Mutating a nanobody against RlpA

The target is the probable endolytic peptidoglycan transglycosylase RlpA.

Target sequence: MRRIFLISALIFLASCAPGGHQWVEYGIASWYGPGFHGRRTASGEVFDMYKLTAAHNHLPFGTIVEVTNLENGKKVTVRINDRGPHKRGRIIDLSYRAAQKIGLIGPGLARVRVRVLKWGKRP

Starting nanobody, numbered sequentially along the chain: EVQLVESGGGLVQAGGSLRLSCVASGITVEDNFIAWYRQPPGNERDWVATIYEEMIYYADSVKGRFTVSRDNAKNTLYLQMNSLEPEDTATYYCWDRDSDIWGQGTLVTVSS

Backbone model:
């Protein structure tokens, strides 16, 4: 039985000063790719499902995030180059390769932590 | 609305075969991420296999023995189960990721 995951997105901006807040978000990750491979993402970049990229609704394009699968502890670092997912409780859609690295391919969904490592330029 | 209805479960001897069906409405099996899960008696639900467009994935425990296929005209997903073992005894469910809808399940019992 799957639980509906209500998202409280706590956005913390990492600062250059010690003791600044980091941006961390918890939610459900999914993955996409086969039908979109070779098409343009929302950033205008050609989507390559074998690159470590992801879709997020709000993070600036080019932002680098660490995604931790909370169900198995595996982590992957991805660059935001697309927009989505537009489903309640879902906060990030990973490329095929990123999903592969955290064991998301078969199950299709996982609880994750998303942590900003480096902010991208605004879209 | 999305509905998924499993059928084809039953009692089978170890080494035998069984074919499960999952009939979908409100979605298309051709386009959606659909998975088979199973729940052994007294245990948590385990992922079995996934079909997503032309890609098919299997849990290690069933790889080589189970095969997913679909009939788009009937909007039906199949799970062919061969070389069944007592450990395959479970209620089998299909699940649509995008709607988060589960079927009601079909019971498979494998006797030794």
């Amino acid at each position: 039985m799957r639980r509906i995951f209500l998202i409280s997105a706590l956005i913390f901006l990492a600062s250059c000063a010690p003791g600044g807040h980091q941006w961390v978000e918890y939610g459900i990750a999914s993955w996409y790719g086969p039908g979109f491979h070779g098409r343009r993402t929302a950033s205008g970049e050609v989507f390559d499902m074998y690159k470590l990229t992801a879709a997020h609704n709000h993070l600036p394009f080019g932002t680098i995030v660490e995604v931790t699968n909370l169900e198995n502890g595996k982590k992957v670092t991805v660059r935001i180059n697309d927009r989505g997912p537009h489903k309640r409780g879902r906060i990030i859609d990973l490329s095929y390769r990123a999903a592969q690295k955290i064991g998301l391919i078969g199950p299709g969904l996982a609880r994750v932590r998303v942590r900003v490592l480096k902010w991208g330029k605004r879209p | 609305e999305v509905q998924l209805v499993e059928s084809g479960g039953g009692l089978v001897q170890a080494g035998g075969s069984l074919r499960l069906s999952c009939v979908a409405s409100g979605i298309t099996v051709e386009d959606n991420f659909i998975a088979w899960y199973r729940q052994p008696p007294g245990n948590e639900r385990d992922w079995v296999a996934t079909i997503y467009e032309e890609m098919i994935y299997y849990a290690d425990s069933v790889k080589g023995r189970f095969t997913v296929s679909r009939d788009n005209a009937k909007n039906t997903l199949y799970l062919q189960m061969n070389s069944l073992e007592p450990e395959d005894t479970a209620t089998y469910y299909c699940w649509d990721r995008d709607s988060d809808i589960w079927g009601q399940g079909t019971l498979v019992t494998v006797s030794s």

None of these binders has been made or tested, and all structures and binding effects are predictions.

Step 1. If F33Y and D100L are applied, predicted binding goes down. In CDR1, F33 rests against target W31, P107 and G108. Tyrosine gives up P107 and adds hydrogen bonds to the target backbone at I105 and G108. CDR3 position 100 only grazes the target before and after, while binder R97 loses a backbone hydrogen bond to target R90. Neither mutation can be blamed alone, and the starting nanobody remains the parent sequence.

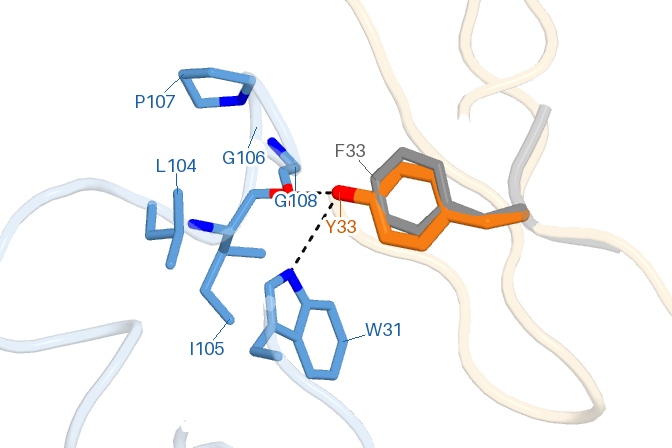
F33Y beside target W31 and L104 to G108, with the old side chain gray, the new one orange and target residues blue. Throughout, dashed lines are the polar contacts of just the one model drawn; some don't hold up in repeat predictions, and the text doesn't count them.

Step 2. As for Y57N with D98E, the nanobody is predicted to bind about as well as before. In CDR2, Y57 touches target W31, Y96 and I105, whereas asparagine reaches only I105. E98 preserves the salt bridge to target R90 and adds a backbone hydrogen bond to target K87, and binder Y52 picks up target Y32 and G33. Gains and losses may cancel. The parent sequence stays.

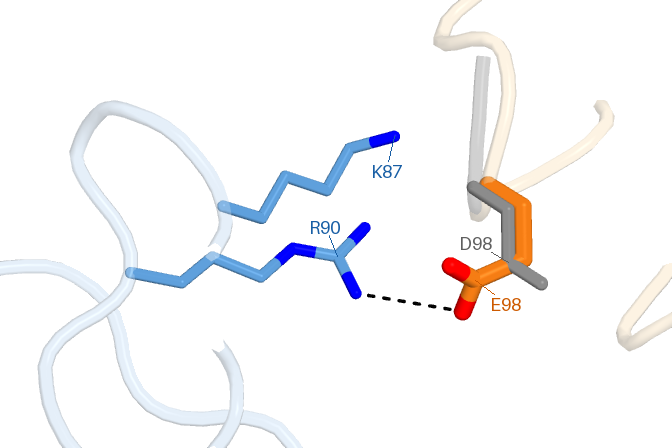
D98E with target K87 and R90.

Step 3. F33Q with Y57P: a large predicted regression from the parent sequence. Two aromatic rings that lie against target W31 are removed, and proline may also distort the binder backbone. The variant cannot be placed reliably on the target, so its contacts are unknown. It is dropped.

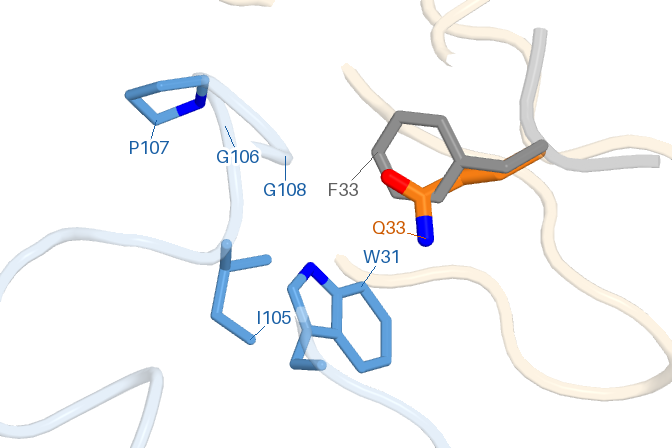
F33Q with target W31 and I105 to G108.

Step 4. The F33H, Y52W, R97L variant is predicted to bind far worse and is dropped. In the parent sequence, F33 and Y52 both touch target W31, while R97 hydrogen bonds to the W31 backbone and lies along target G108 and L109. A leucine side chain cannot make that bond, but with three mutations and no dependable structure, the cause is uncertain.

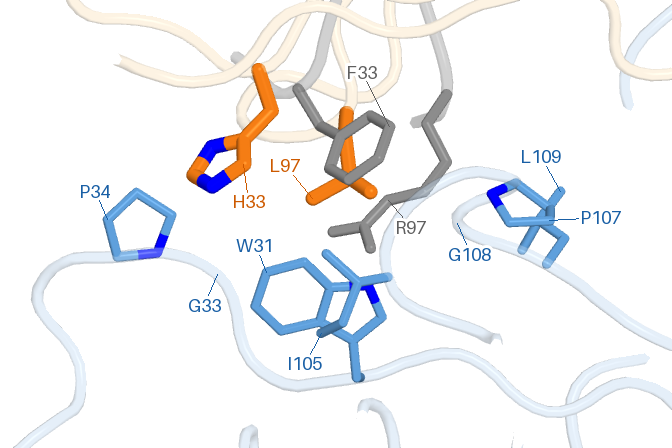
R97L and F33H among target residues including W31, P34, I105 and G108.

Step 5. Against the parent sequence, W95Q with R97I likely loses heavily on predicted binding. Both original CDR3 residues contact target L109. Glutamine offers less nonpolar surface than tryptophan, and isoleucine lacks arginine's hydrogen-bonding tip. Either could matter, though no trustworthy complex emerges to show it. Neither is kept.

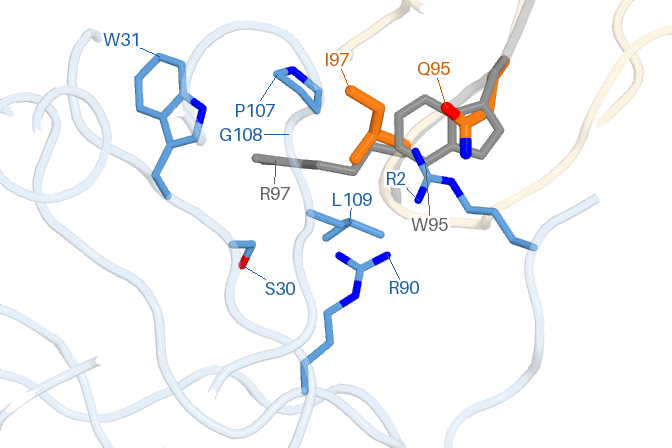
R97I and W95Q overlaid on the parent pose, near target W31, R90, G108 and L109.

Step 6. If I34L, E53R and I56L are applied, predicted binding goes up. Binder positions 34 and 56 make no lasting target contact in either form. E53 hydrogen bonds to the backbone of target G35, while arginine merely brushes target P34 and G35. Binder Y57 gains a contact with target G106, but the contacts do not clearly explain the improvement. All three mutations enter the parent sequence.

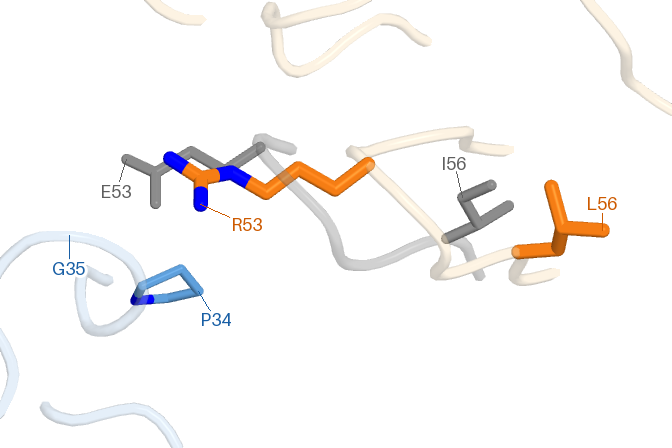
E53R and I56L with target P34 and G35.

Step 7. As for F33K with Y52D, the nanobody ends up binding far worse in the prediction. Two rings on target W31 become charged side chains that make no stable contact. The binder shifts, losing W47's hydrogen bond to target G106 and Y57's contact with target I105. New contacts, including a salt bridge from binder D100 to target K87, apparently cannot compensate. The parent sequence stands.

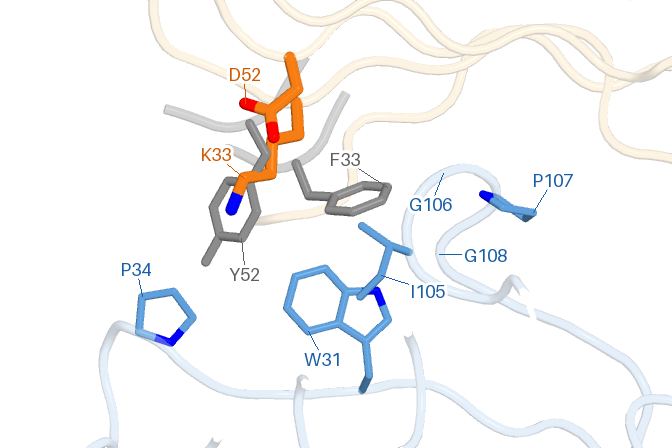
F33K and Y52D with target W31, P34 and I105 to G108.

Step 8. R97K with D98F: a predicted improvement on the parent sequence. Lysine keeps the hydrogen bond to the target W31 backbone and lies against W31 and G108, letting go of target R90 and L109. F98 makes no stable contact, where D98 had a backbone hydrogen bond to target K87. Elsewhere, binder D100 gains a salt bridge to K87 and binder Y37 bonds to the target L109 backbone. Binder F33 trades target P107 for G106, and binder Y52 leaves W31. The benefit may come from this wider rearrangement. Both mutations carry forward.

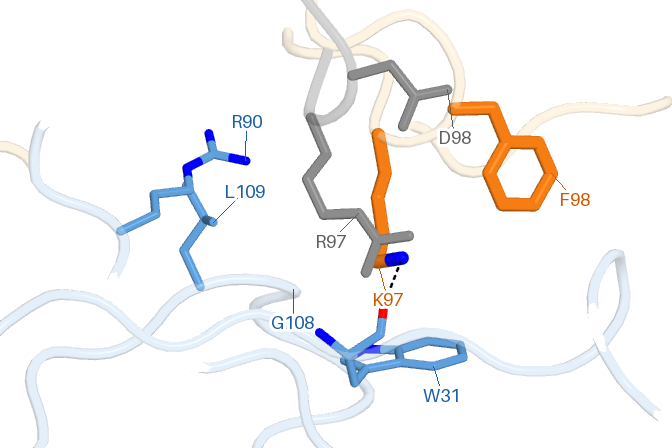
R97K and D98F with target W31, R90, G108 and L109.

Step 9. The F33V, D100L variant has far weaker predicted binding and is set aside. Valine still touches target W31 but loses the ring's contacts with target G106 and G108. Leucine rests on target K87, replacing D100's salt bridges to K87 and R90. The binder shifts, plausibly because both packing and charge pairing suffer.

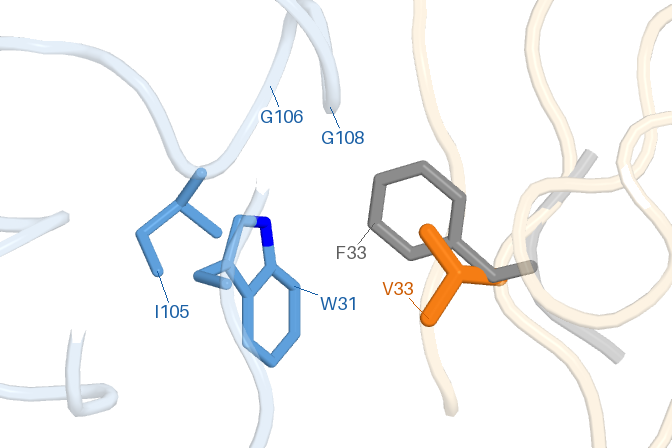
F33V with target W31, I105, G106 and G108.

Step 10. Against the parent sequence, F33K with Y57L is expected to lose on binding by a wide margin. K33 hydrogen bonds to the target backbone at I105 and G106 but gives up the ring's packing. L57 only skims G106, where tyrosine covered both residues. New hydrogen bonds seem insufficient when so much packing goes. Both mutations are discarded.

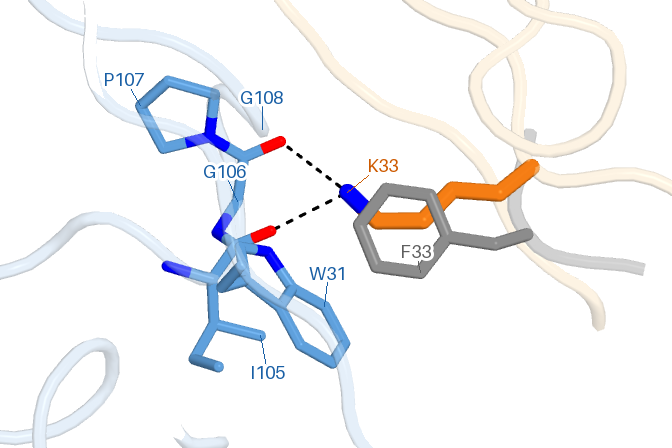
F33K with target W31 and I105 to G108.

Step 11. If F33Q, T50P and Y57K are applied, predicted binding falls sharply. All three original residues touch target G106, and T50 hydrogen bonds to its backbone, which proline cannot do. The variant has no reliable placement, so a lost grip on this loop is only an inference. The parent sequence is unchanged.

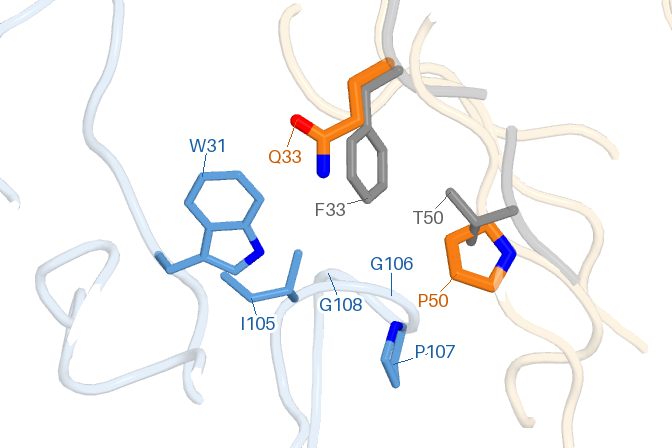
F33Q and T50P overlaid on the parent pose, with target W31 and I105 to G108.

Step 12. As for F33E, T50K and Y57N, modelled binding ends up far worse. The same positions around target G106 now carry two charges and a small amide, and the binding geometry is again unresolved. Burying charges in place of a ring and a compact threonine is probably costly. None is retained.

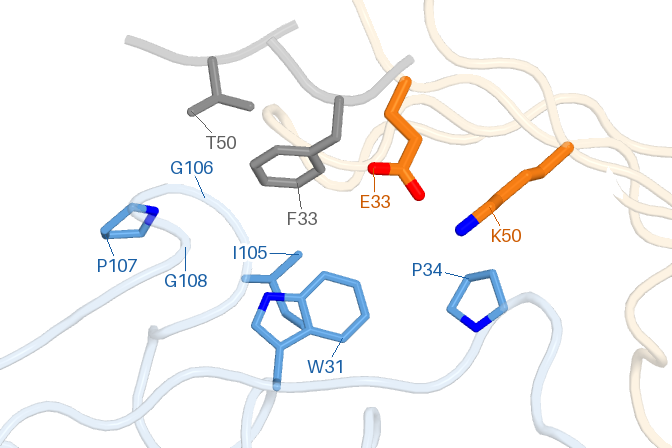
F33E and T50K with target W31, P34 and I105 to G108.

Step 13. F33H with Y52W: an improvement in predicted binding over the parent sequence. Histidine exchanges phenylalanine's packing for hydrogen bonds to the target backbone at I105 and G106. Y52 has no lasting contact in the parent sequence, whereas tryptophan spans target W31, P34, Y96 and I105. Binder Y37 loses its bond to target L109. The larger ring may supply the packing that frees position 33 for a polar role. The same pair fares badly alongside R97L in step 4, which casts suspicion on that leucine, although the parent sequences also differ. Both mutations carry forward.

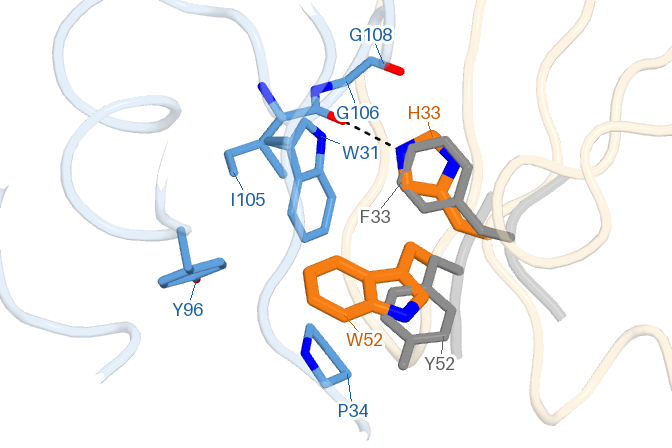
F33H and Y52W with target W31, P34, Y96, I105, G106 and G108.

Step 14. The T50V, Y57F variant is predicted to bind far worse and is dropped. Each mutation roughly preserves shape but removes a hydroxyl. T50 hydrogen bonds to the target G106 backbone, while Y57 lies against target I105 and G106. Losing the threonine's bond is a plausible cause, but neither mutation is tried alone and no credible complex results.

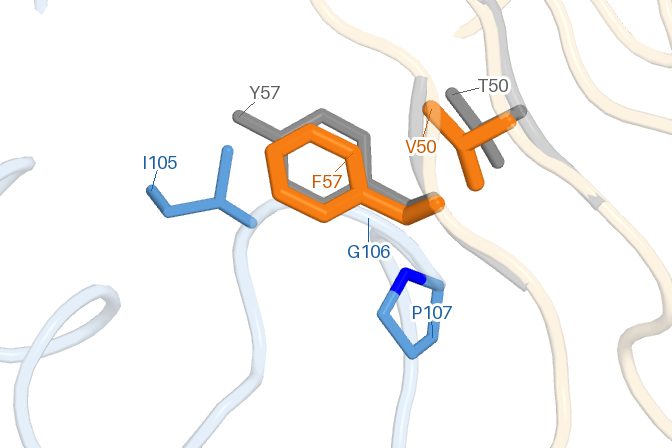
Y57F and T50V overlaid on the parent pose, with target I105, G106 and P107.

Step 15. Against the parent sequence, W52F with D100G likely loses on computed binding. Phenylalanine holds target W31 but no longer reaches P34, Y96 or I105, and glycine removes the salt bridges to target K87 and R90. Both losses may contribute. The parent sequence stays.

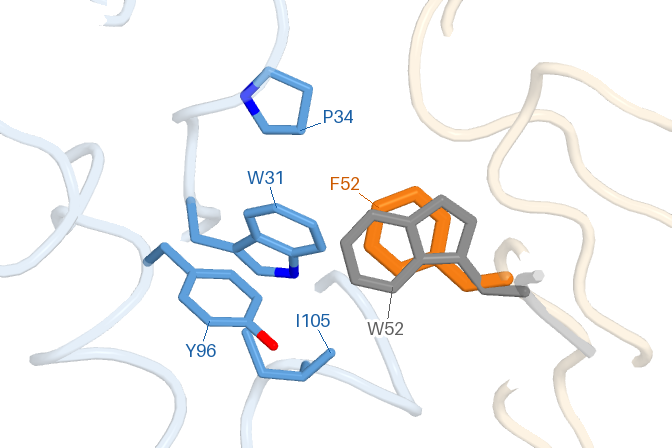
W52F with target W31, P34, Y96 and I105.

Step 16. If T50N, Y57T and D100Y are applied, predicted binding drops steeply. The mutations alter two residues that hold target G106 and remove the charge that pairs with target K87 and R90. The new contacts cannot be modelled with confidence, but both regions may be weakened. The variant is not kept.

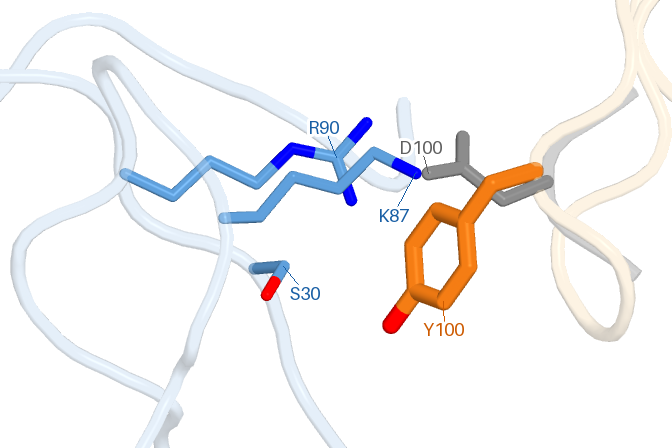
D100Y overlaid on the parent pose, with target S30, K87 and R90.

Step 17. K97P with F98Y: a large predicted regression from the parent sequence. K97 hydrogen bonds to the target W31 backbone and touches W31 and G108, while F98 has no stable contact. Proline cannot donate that bond and may reshape CDR3, making it the likelier cause, though no reliable structure supports this. Both mutations are dropped.

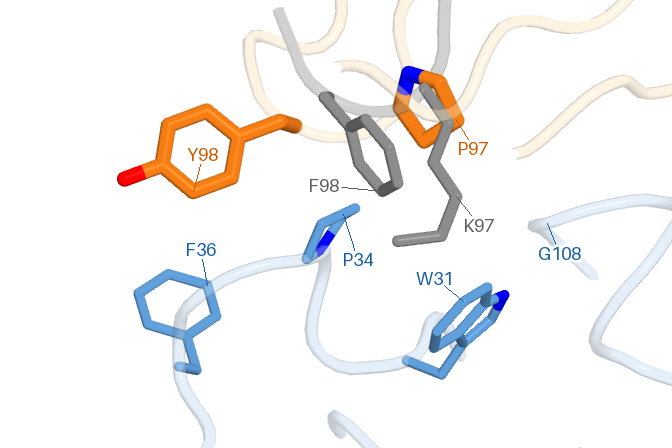
K97P and F98Y with target W31, P34, F36 and G108.

The best design is the parent sequence from step 13, carrying F33H, I34L, Y52W, E53R, I56L, R97K and D98F. It is predicted to bind far better than the starting nanobody, with a confidently modelled interface.

Final sequence: EVQLVESGGGLVQAGGSLRLSCVASGITVEDNHLAWYRQPPGNERDWVATIWREMLYYADSVKGRFTVSRDNAKNTLYLQMNSLEPEDTATYYCWDKFSDIWGQGTLVTVSS

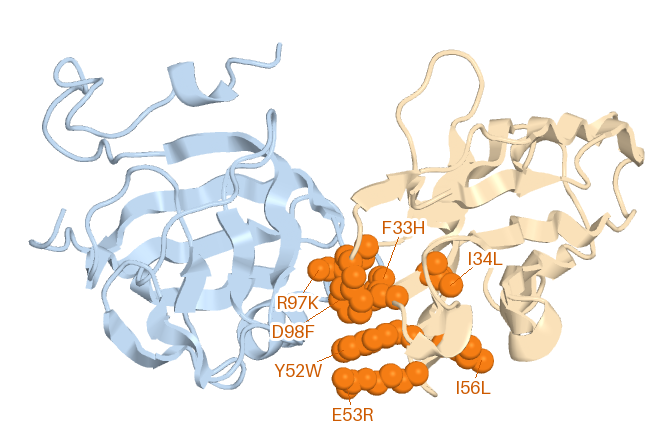
The final complex, with the target pale blue, the binder pale orange and side chains that differ from the start as orange spheres.

The predictions favor a binder that covers the nonpolar patch around target W31 and hydrogen bonds to the backbone of the target loop from I105 to G108. At binder position 52 they favor a large aromatic, tryptophan, paired with histidine at 33 to bond to the loop. Binder T50 supplies a small hydrogen-bonding side chain at target G106, with the ring of binder Y57 alongside. Framework Y37 and W47 also hold the loop, and binder W95 covers target G108 and L109.

In CDR3, the predictions favor a long hydrogen-bond donor at 97, lysine in the best design, to reach the target W31 backbone, and an aspartate at 100 to pair with target K87 and R90. They disfavor variants with charged or small residues at 33 and 52, aliphatic residues or proline at 97, a replacement for T50, or no acid at 100. Variants replacing Y57 at best tie. Because every mutation is tried with others, these preferences are inferences from combinations.